Antibody variants against Escherichia coli YfcL

The target is the uncharacterized Escherichia coli protein YfcL: MIAEFESRILALIDGMVDHASDDELFASGYLRGHLTLAIAELESGDDHSAQAVHTTVSQSLEKAIGAGELSPRDQALVTDMWENLFQQASQQ

The starting antibody Fv, numbered sequentially along each chain: VH: QITLKESGPTLVKPTQTLTLTCTFSGFSDPRAAPFGSWIRQPPGKALEWLALIIVDKLTFNNPSLKSRLTVTKDTSKNQVVLTMTNMDPVDTATYYCARLSYFWYLDYWGQGTLVTVSS VL: DIQMTQSPSSLSTSVGDRVTITCRASQGISSFLAWYQQKPGKAPKLLIYEASKLQSGVASRFSGSGSGTDFTFTISSLQPEDVATYFCQQYKSGPFTFGQGTKLEIK

Every structure and outcome described here comes from computational prediction, and nothing has been measured.

Variant 1. H:R31F/H:Y102M changes CDR-H1 and CDR-H3 together (H: and L: mark the antibody's heavy and light chains, and target residues have no prefix). H:R31 forms salt bridges with D23 and D74 and rests against F26, while H:Y102 covers L25 and F26. The modelled interface deteriorates, so the starting design remains the current lead. The phenylalanine finds no lasting contact with the target, and the methionine keeps only L25. Losing the salt bridges and some of the cover over F26 is a likely cause, although this pairing cannot show what each substitution costs.

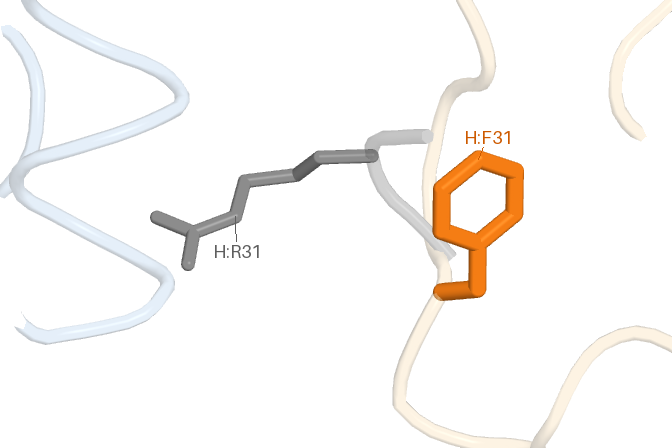
H:R31F, with the old binder laid onto the new pose, the old side chain gray and the new one orange; target residues, blue in close-ups, are too distant to be drawn. These views use one predicted model apiece and draw its polar contacts as dashes; the description keeps to bonds found in a majority of the models.

Variant 2. H:K57R/H:L58F alters neighbouring positions in CDR-H2. H:K57 only grazes E69, and H:L58 lies against the helical residues G33, H34 and L37. The pair makes the modelled interface deteriorate and is set aside. The arginine reaches K63, A64 and E69, with hydrogen bonds to K63 and E69. The phenylalanine trades H34 for T36, while nearby H:F60 loses G33 and L37. The larger ring may crowd H:F60 off part of the helix, but the effects of the two substitutions are not separated.

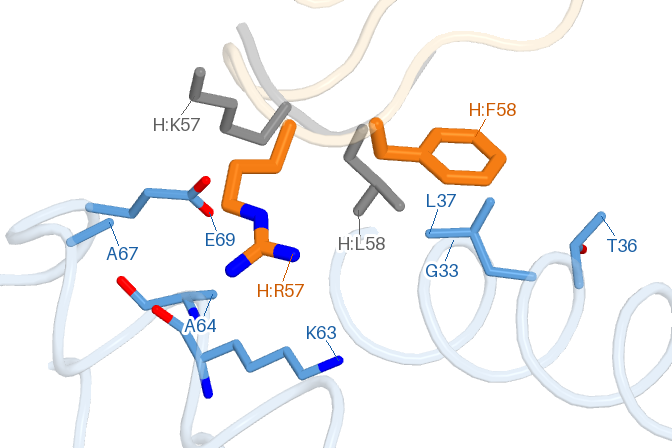
H:K57R/H:L58F with target residues G33, T36, L37, K63, A64 and E69.

Variant 3. H:V55G removes a CDR-H2 side chain that touches Y30 and E69. Here the modelled interface improves, and the variant becomes the current lead. The glycine hardly reaches Y30, but H:F35 now makes contact with that tyrosine. Glycine takes up little room and allows backbone angles that valine resists, so it may let the surrounding residues settle more comfortably around Y30.

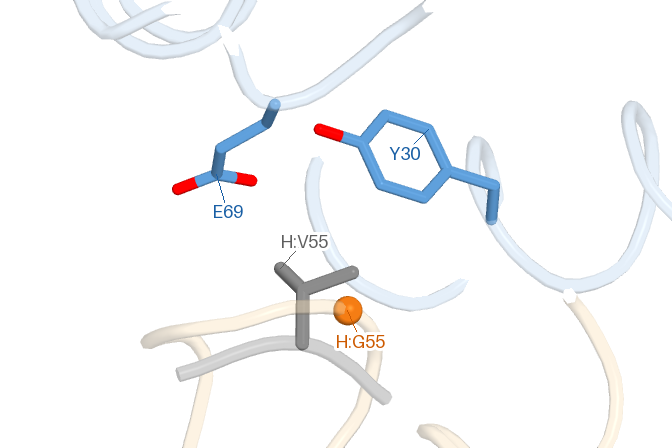
H:V55G beside target residues Y30 and E69.

Variant 4. H:F35L/H:F60V replaces two aromatic rings with smaller aliphatic groups. H:F35 in CDR-H1 sits against F26, G29 and Y30, and H:F60 in CDR-H2 meets G33, T36 and L37. The modelled interface deteriorates, and both phenylalanines stay. The leucine has no stable contact with the target, while the valine holds T36 and L37 but misses G33. Glycines leave a helix surface shallow and exposed, and the smaller side chains probably fail to reach it, though either substitution could account for the result.

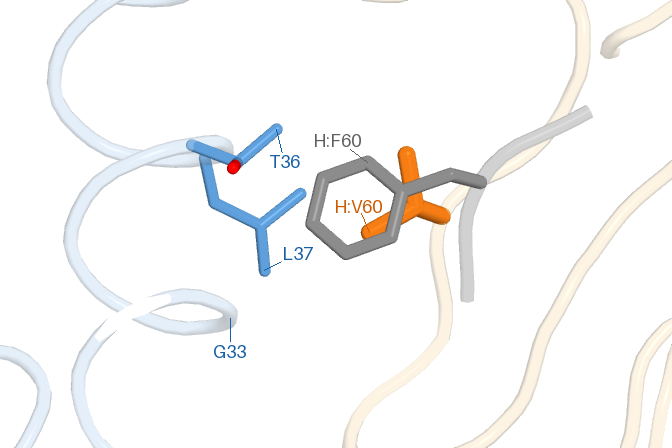
H:F60V with target residues G33, T36 and L37.

Variant 5. H:F60H puts a smaller, more polar ring in place of the phenylalanine that meets G33, T36 and L37. The modelled interface holds steady, and the current lead is kept. The histidine touches only T36. Elsewhere, H:R31 fits more closely against D23 and D74, and H:A32 picks up F26 as H:F35 releases it. These shifts may offset the losses, or the contacts of H:F60 with G33 and L37 may simply matter little.

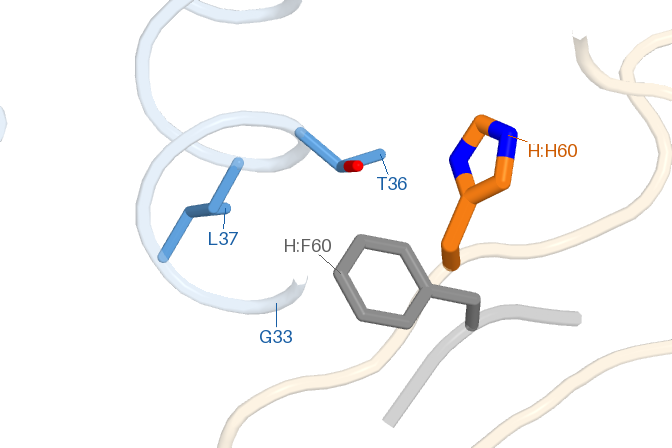
H:F60H next to target residues G33, T36 and L37.

Variant 6. L:F32Y adds a hydroxyl to the CDR-L1 ring that lies against L10 and D14. The modelled interface probably deteriorates, and the current lead stands. The tyrosine still touches L10 and forms a hydrogen bond to its backbone, but the contact with D14 is gone. A hydroxyl must give up water to bond at an interface, so the new bond may bring too little to repay the lost packing.

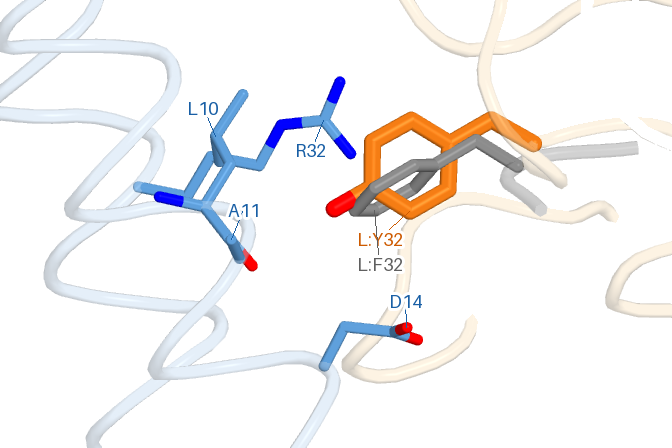
L:F32Y with target residues L10, A11, D14 and R32.

Variant 7. L:E50K reverses the charge of a CDR-L2 glutamate that sits close to the equally negative D14. Little changes in the quality of the modelled interface, so the glutamate stays. The lysine lies against D14, forms a salt bridge with it and donates a hydrogen bond to its backbone. These contacts look favorable and do not explain the neutral result. The cost of desolvating and ordering a flexible lysine may cancel the gain.

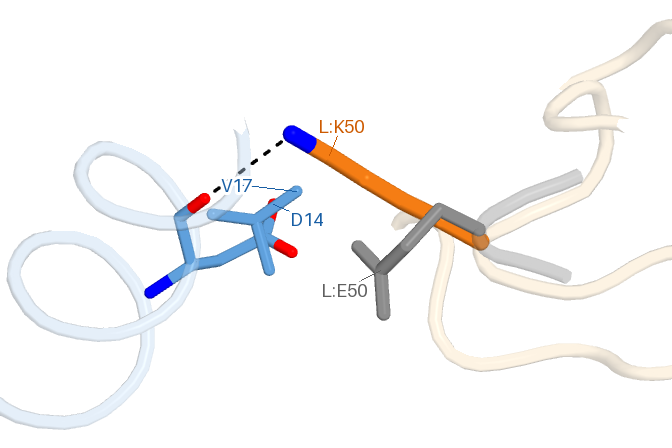
L:E50K beside target residues D14 and V17.

Variant 8. H:I54N/H:L58E makes two hydrophobic CDR-H2 positions polar. H:I54 touches Y30, and H:L58 lies along G33, H34 and L37. The modelled interface deteriorates sharply, and neither substitution is kept. The antibody can no longer be placed on the target with confidence, so no new contacts can be trusted. Burying an amide and a carboxylate against this largely nonpolar helix face is plausibly costly, but the share due to each is unknown.

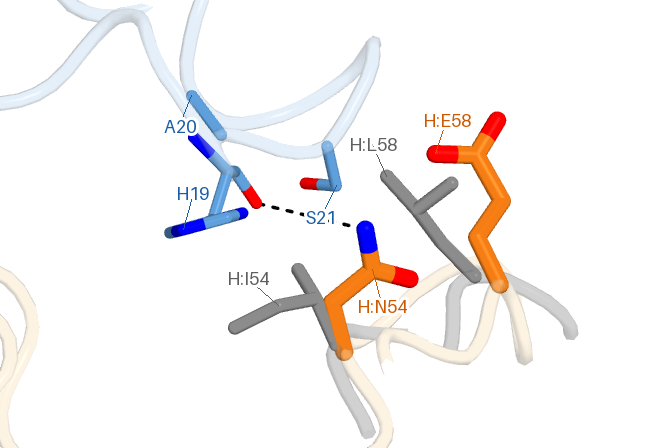
H:I54N/H:L58E, with the old binder laid onto the new pose and target residues H19, A20 and S21 drawn.

Variant 9. H:Y102F takes the hydroxyl off the CDR-H3 ring that covers L25 and F26. The modelled interface is about as good as before, and the tyrosine is retained. The phenylalanine covers the same residues, while H:F103 gains D14 and M16 and H:F35 loses F26. This suggests that the ring does the useful work here and that the hydroxyl adds little.

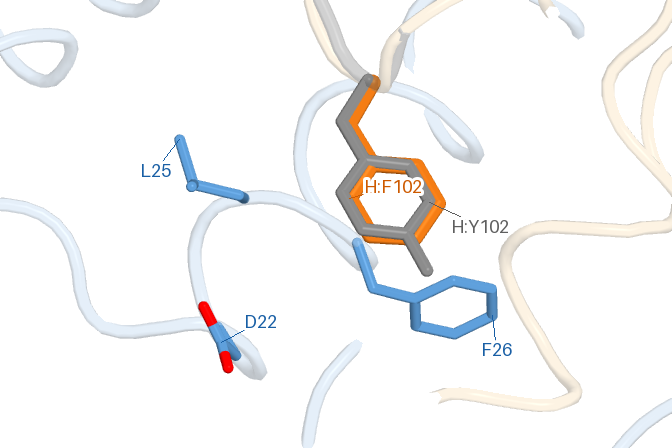
H:Y102F with target residues D22, L25 and F26.

Variant 10. H:F103L shrinks the adjacent CDR-H3 residue, which contacts I13, V17 and L25. With this substitution the modelled interface improves, and it joins H:V55G in the current lead. The leucine keeps V17 and L25 and gives up I13. Farther away, the backbone of H:D56 gains a hydrogen bond to E69, and L:K92 comes against L10. A less bulky hydrophobic group may allow the whole antibody to seat better, even though it touches less of the target itself.

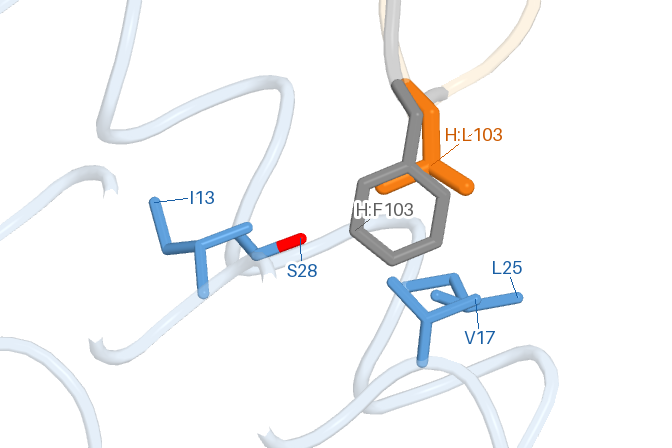
H:F103L among target residues I13, V17, L25 and S28.

Variant 11. H:Y102M, now on its own, swaps the ring over L25 and F26 for a flexible chain. The modelled interface deteriorates, leaving the current lead in place. The methionine leaves F26 and lies among I13, M16, V17, A20, L25 and S28. Meanwhile H:D29 approaches the like-charged D22 and D23, and H:D56 loses its hydrogen bond to E69. Since phenylalanine is tolerated here, a ring against F26 seems to steady the pose in a way that wider contact does not replace.

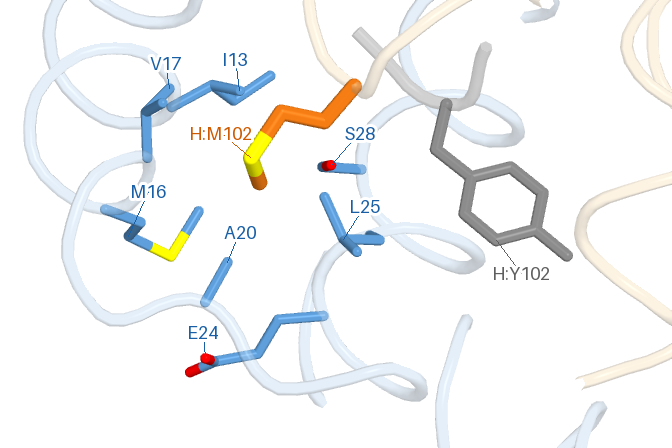
H:Y102M with target residues I13, M16, V17, A20, L25 and S28.

Variant 12. H:D56N neutralizes a CDR-H2 aspartate that touches E69 and bonds to it through the antibody backbone, despite their matching charges. The modelled interface neither improves nor deteriorates appreciably, and the substitution is not carried forward. The asparagine preserves both the contact and the hydrogen bond without the repulsion. That repulsion is presumably mild, perhaps because water screens it.

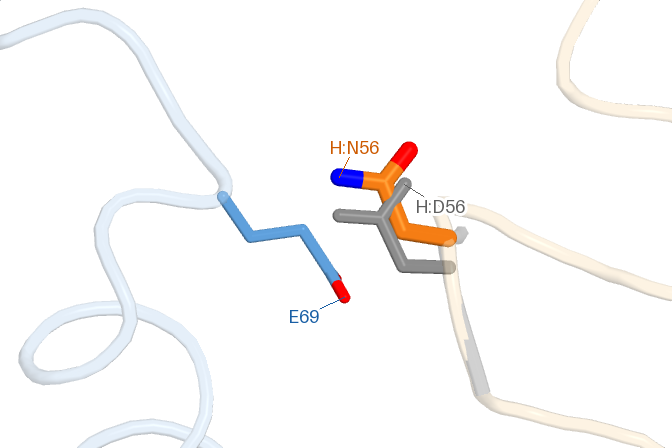
H:D56N beside target residue E69.

Variant 13. L:K92H changes a CDR-L3 residue that touches L10 and uses its backbone to form a hydrogen bond with R32. The modelled interface stays level, and the lysine remains. Histidine reproduces both interactions. A backbone bond need not depend on the side chain, which probably explains the tolerance.

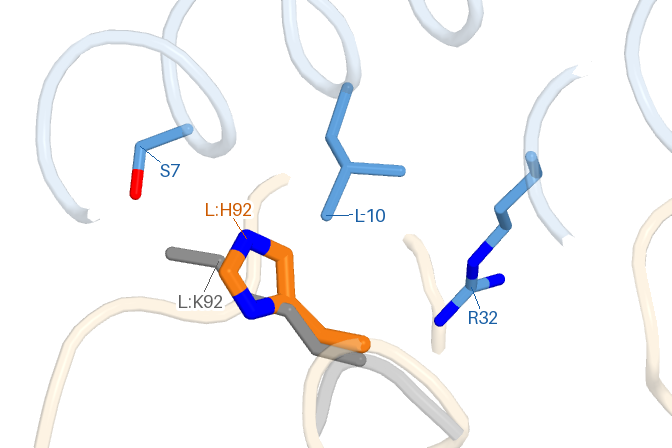
L:K92H with target residues S7, L10 and R32.

Variant 14. H:Y102F again removes the hydroxyl from the ring over L25 and F26, this time with H:L103 as its neighbour. The result is an essentially unchanged modelled interface, and the current lead keeps its tyrosine. The phenylalanine holds the same target residues, and L:E50 and L:K53 both gain contact with V17. The hydroxyl appears dispensable beside either neighbour.

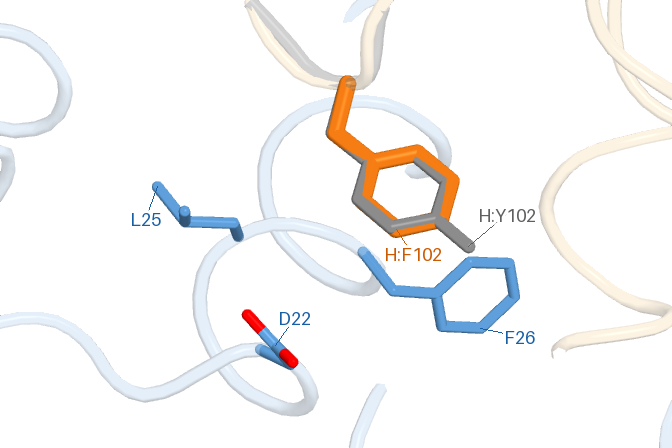
H:Y102F alongside target residues D22, L25 and F26.

Variant 15. H:P34M/L:F32Y combines substitutions in CDR-H1 and CDR-L1. H:P34 has no consistent contact with the target, while L:F32 lies against L10 and D14. The modelled interface improves, and both enter the current lead. The methionine reaches F26, Y30 and E69, and the tyrosine exchanges the old ring's packing for a hydrogen bond to the L10 backbone. Elsewhere, H:L58 loses L37 and H:L103 loses L25. Because L:F32Y alone is probably unfavorable in variant 6, the methionine is the likelier source of the gain. It is never tested alone, however, and the lead has changed in between.

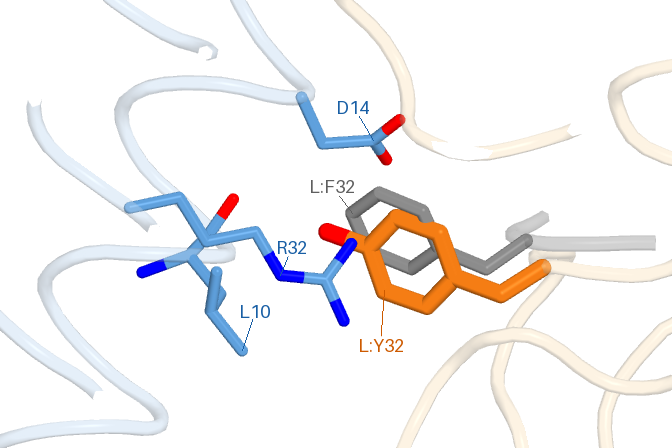
L:F32Y with target residues L10, D14 and R32.

The best design overall carries H:P34M/H:V55G/H:F103L/L:F32Y: VH: QITLKESGPTLVKPTQTLTLTCTFSGFSDPRAAMFGSWIRQPPGKALEWLALIIGDKLTFNNPSLKSRLTVTKDTSKNQVVLTMTNMDPVDTATYYCARLSYLWYLDYWGQGTLVTVSS VL: DIQMTQSPSSLSTSVGDRVTITCRASQGISSYLAWYQQKPGKAPKLLIYEASKLQSGVASRFSGSGSGTDFTFTISSLQPEDVATYFCQQYKSGPFTFGQGTKLEIK

Its modelled interface is greatly improved over that of the starting design and is predicted with confidence.

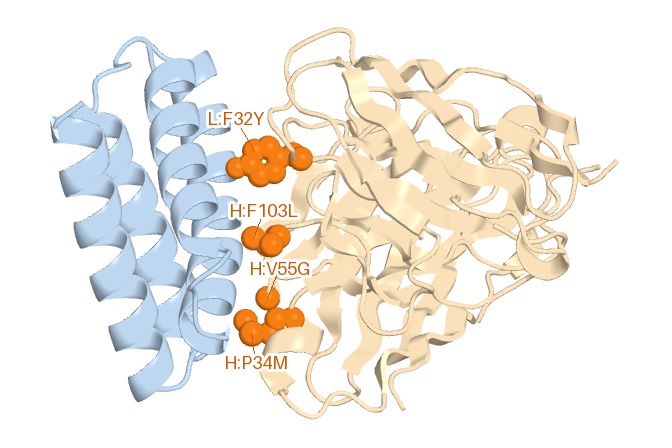
The whole final complex, with the target pale blue, the binder pale orange and the side chains that differ from the start shown as orange spheres.

For YfcL, the predictions favor a mostly hydrophobic surface fitted to the helical stretch from L25 to L37. An aromatic ring at H:102, either tyrosine or phenylalanine, covers L25 and F26. H:M34, H:F35 and H:I54 gather around F26 and Y30, while H:L58 and H:F60 continue along G33 to L37, with histidine tolerated at H:60. H:W104, which is never varied, lies against R32 and G33 and bonds to the G29 backbone. Smaller residues are preferred in two places: glycine over valine at H:55, and leucine over phenylalanine at H:103.

Around this core, the favored design keeps salt bridges from H:R31 to D23 and D74 and from L:K53 to D18. The backbones of L:Y91 and L:K92 bond to R32, that of H:D56 bonds to E69, and the L:Y32 side chain bonds to the L10 backbone. Relieving the like-charge pairs at L:50 or H:56 brings no clear predicted gain.

The predictions argue against methionine at H:102. They also disfavor polar residues at H:54 and H:58, smaller aliphatic residues at H:35 and H:60, and arginine at H:57 with phenylalanine at H:58, each judged only as a pair. Replacing H:R31 is suspect too, although it is tried only alongside a substitution that is unfavorable by itself. Extra contacts at one position are a poor guide, so each substitution is best judged by how the whole modelled interface responds.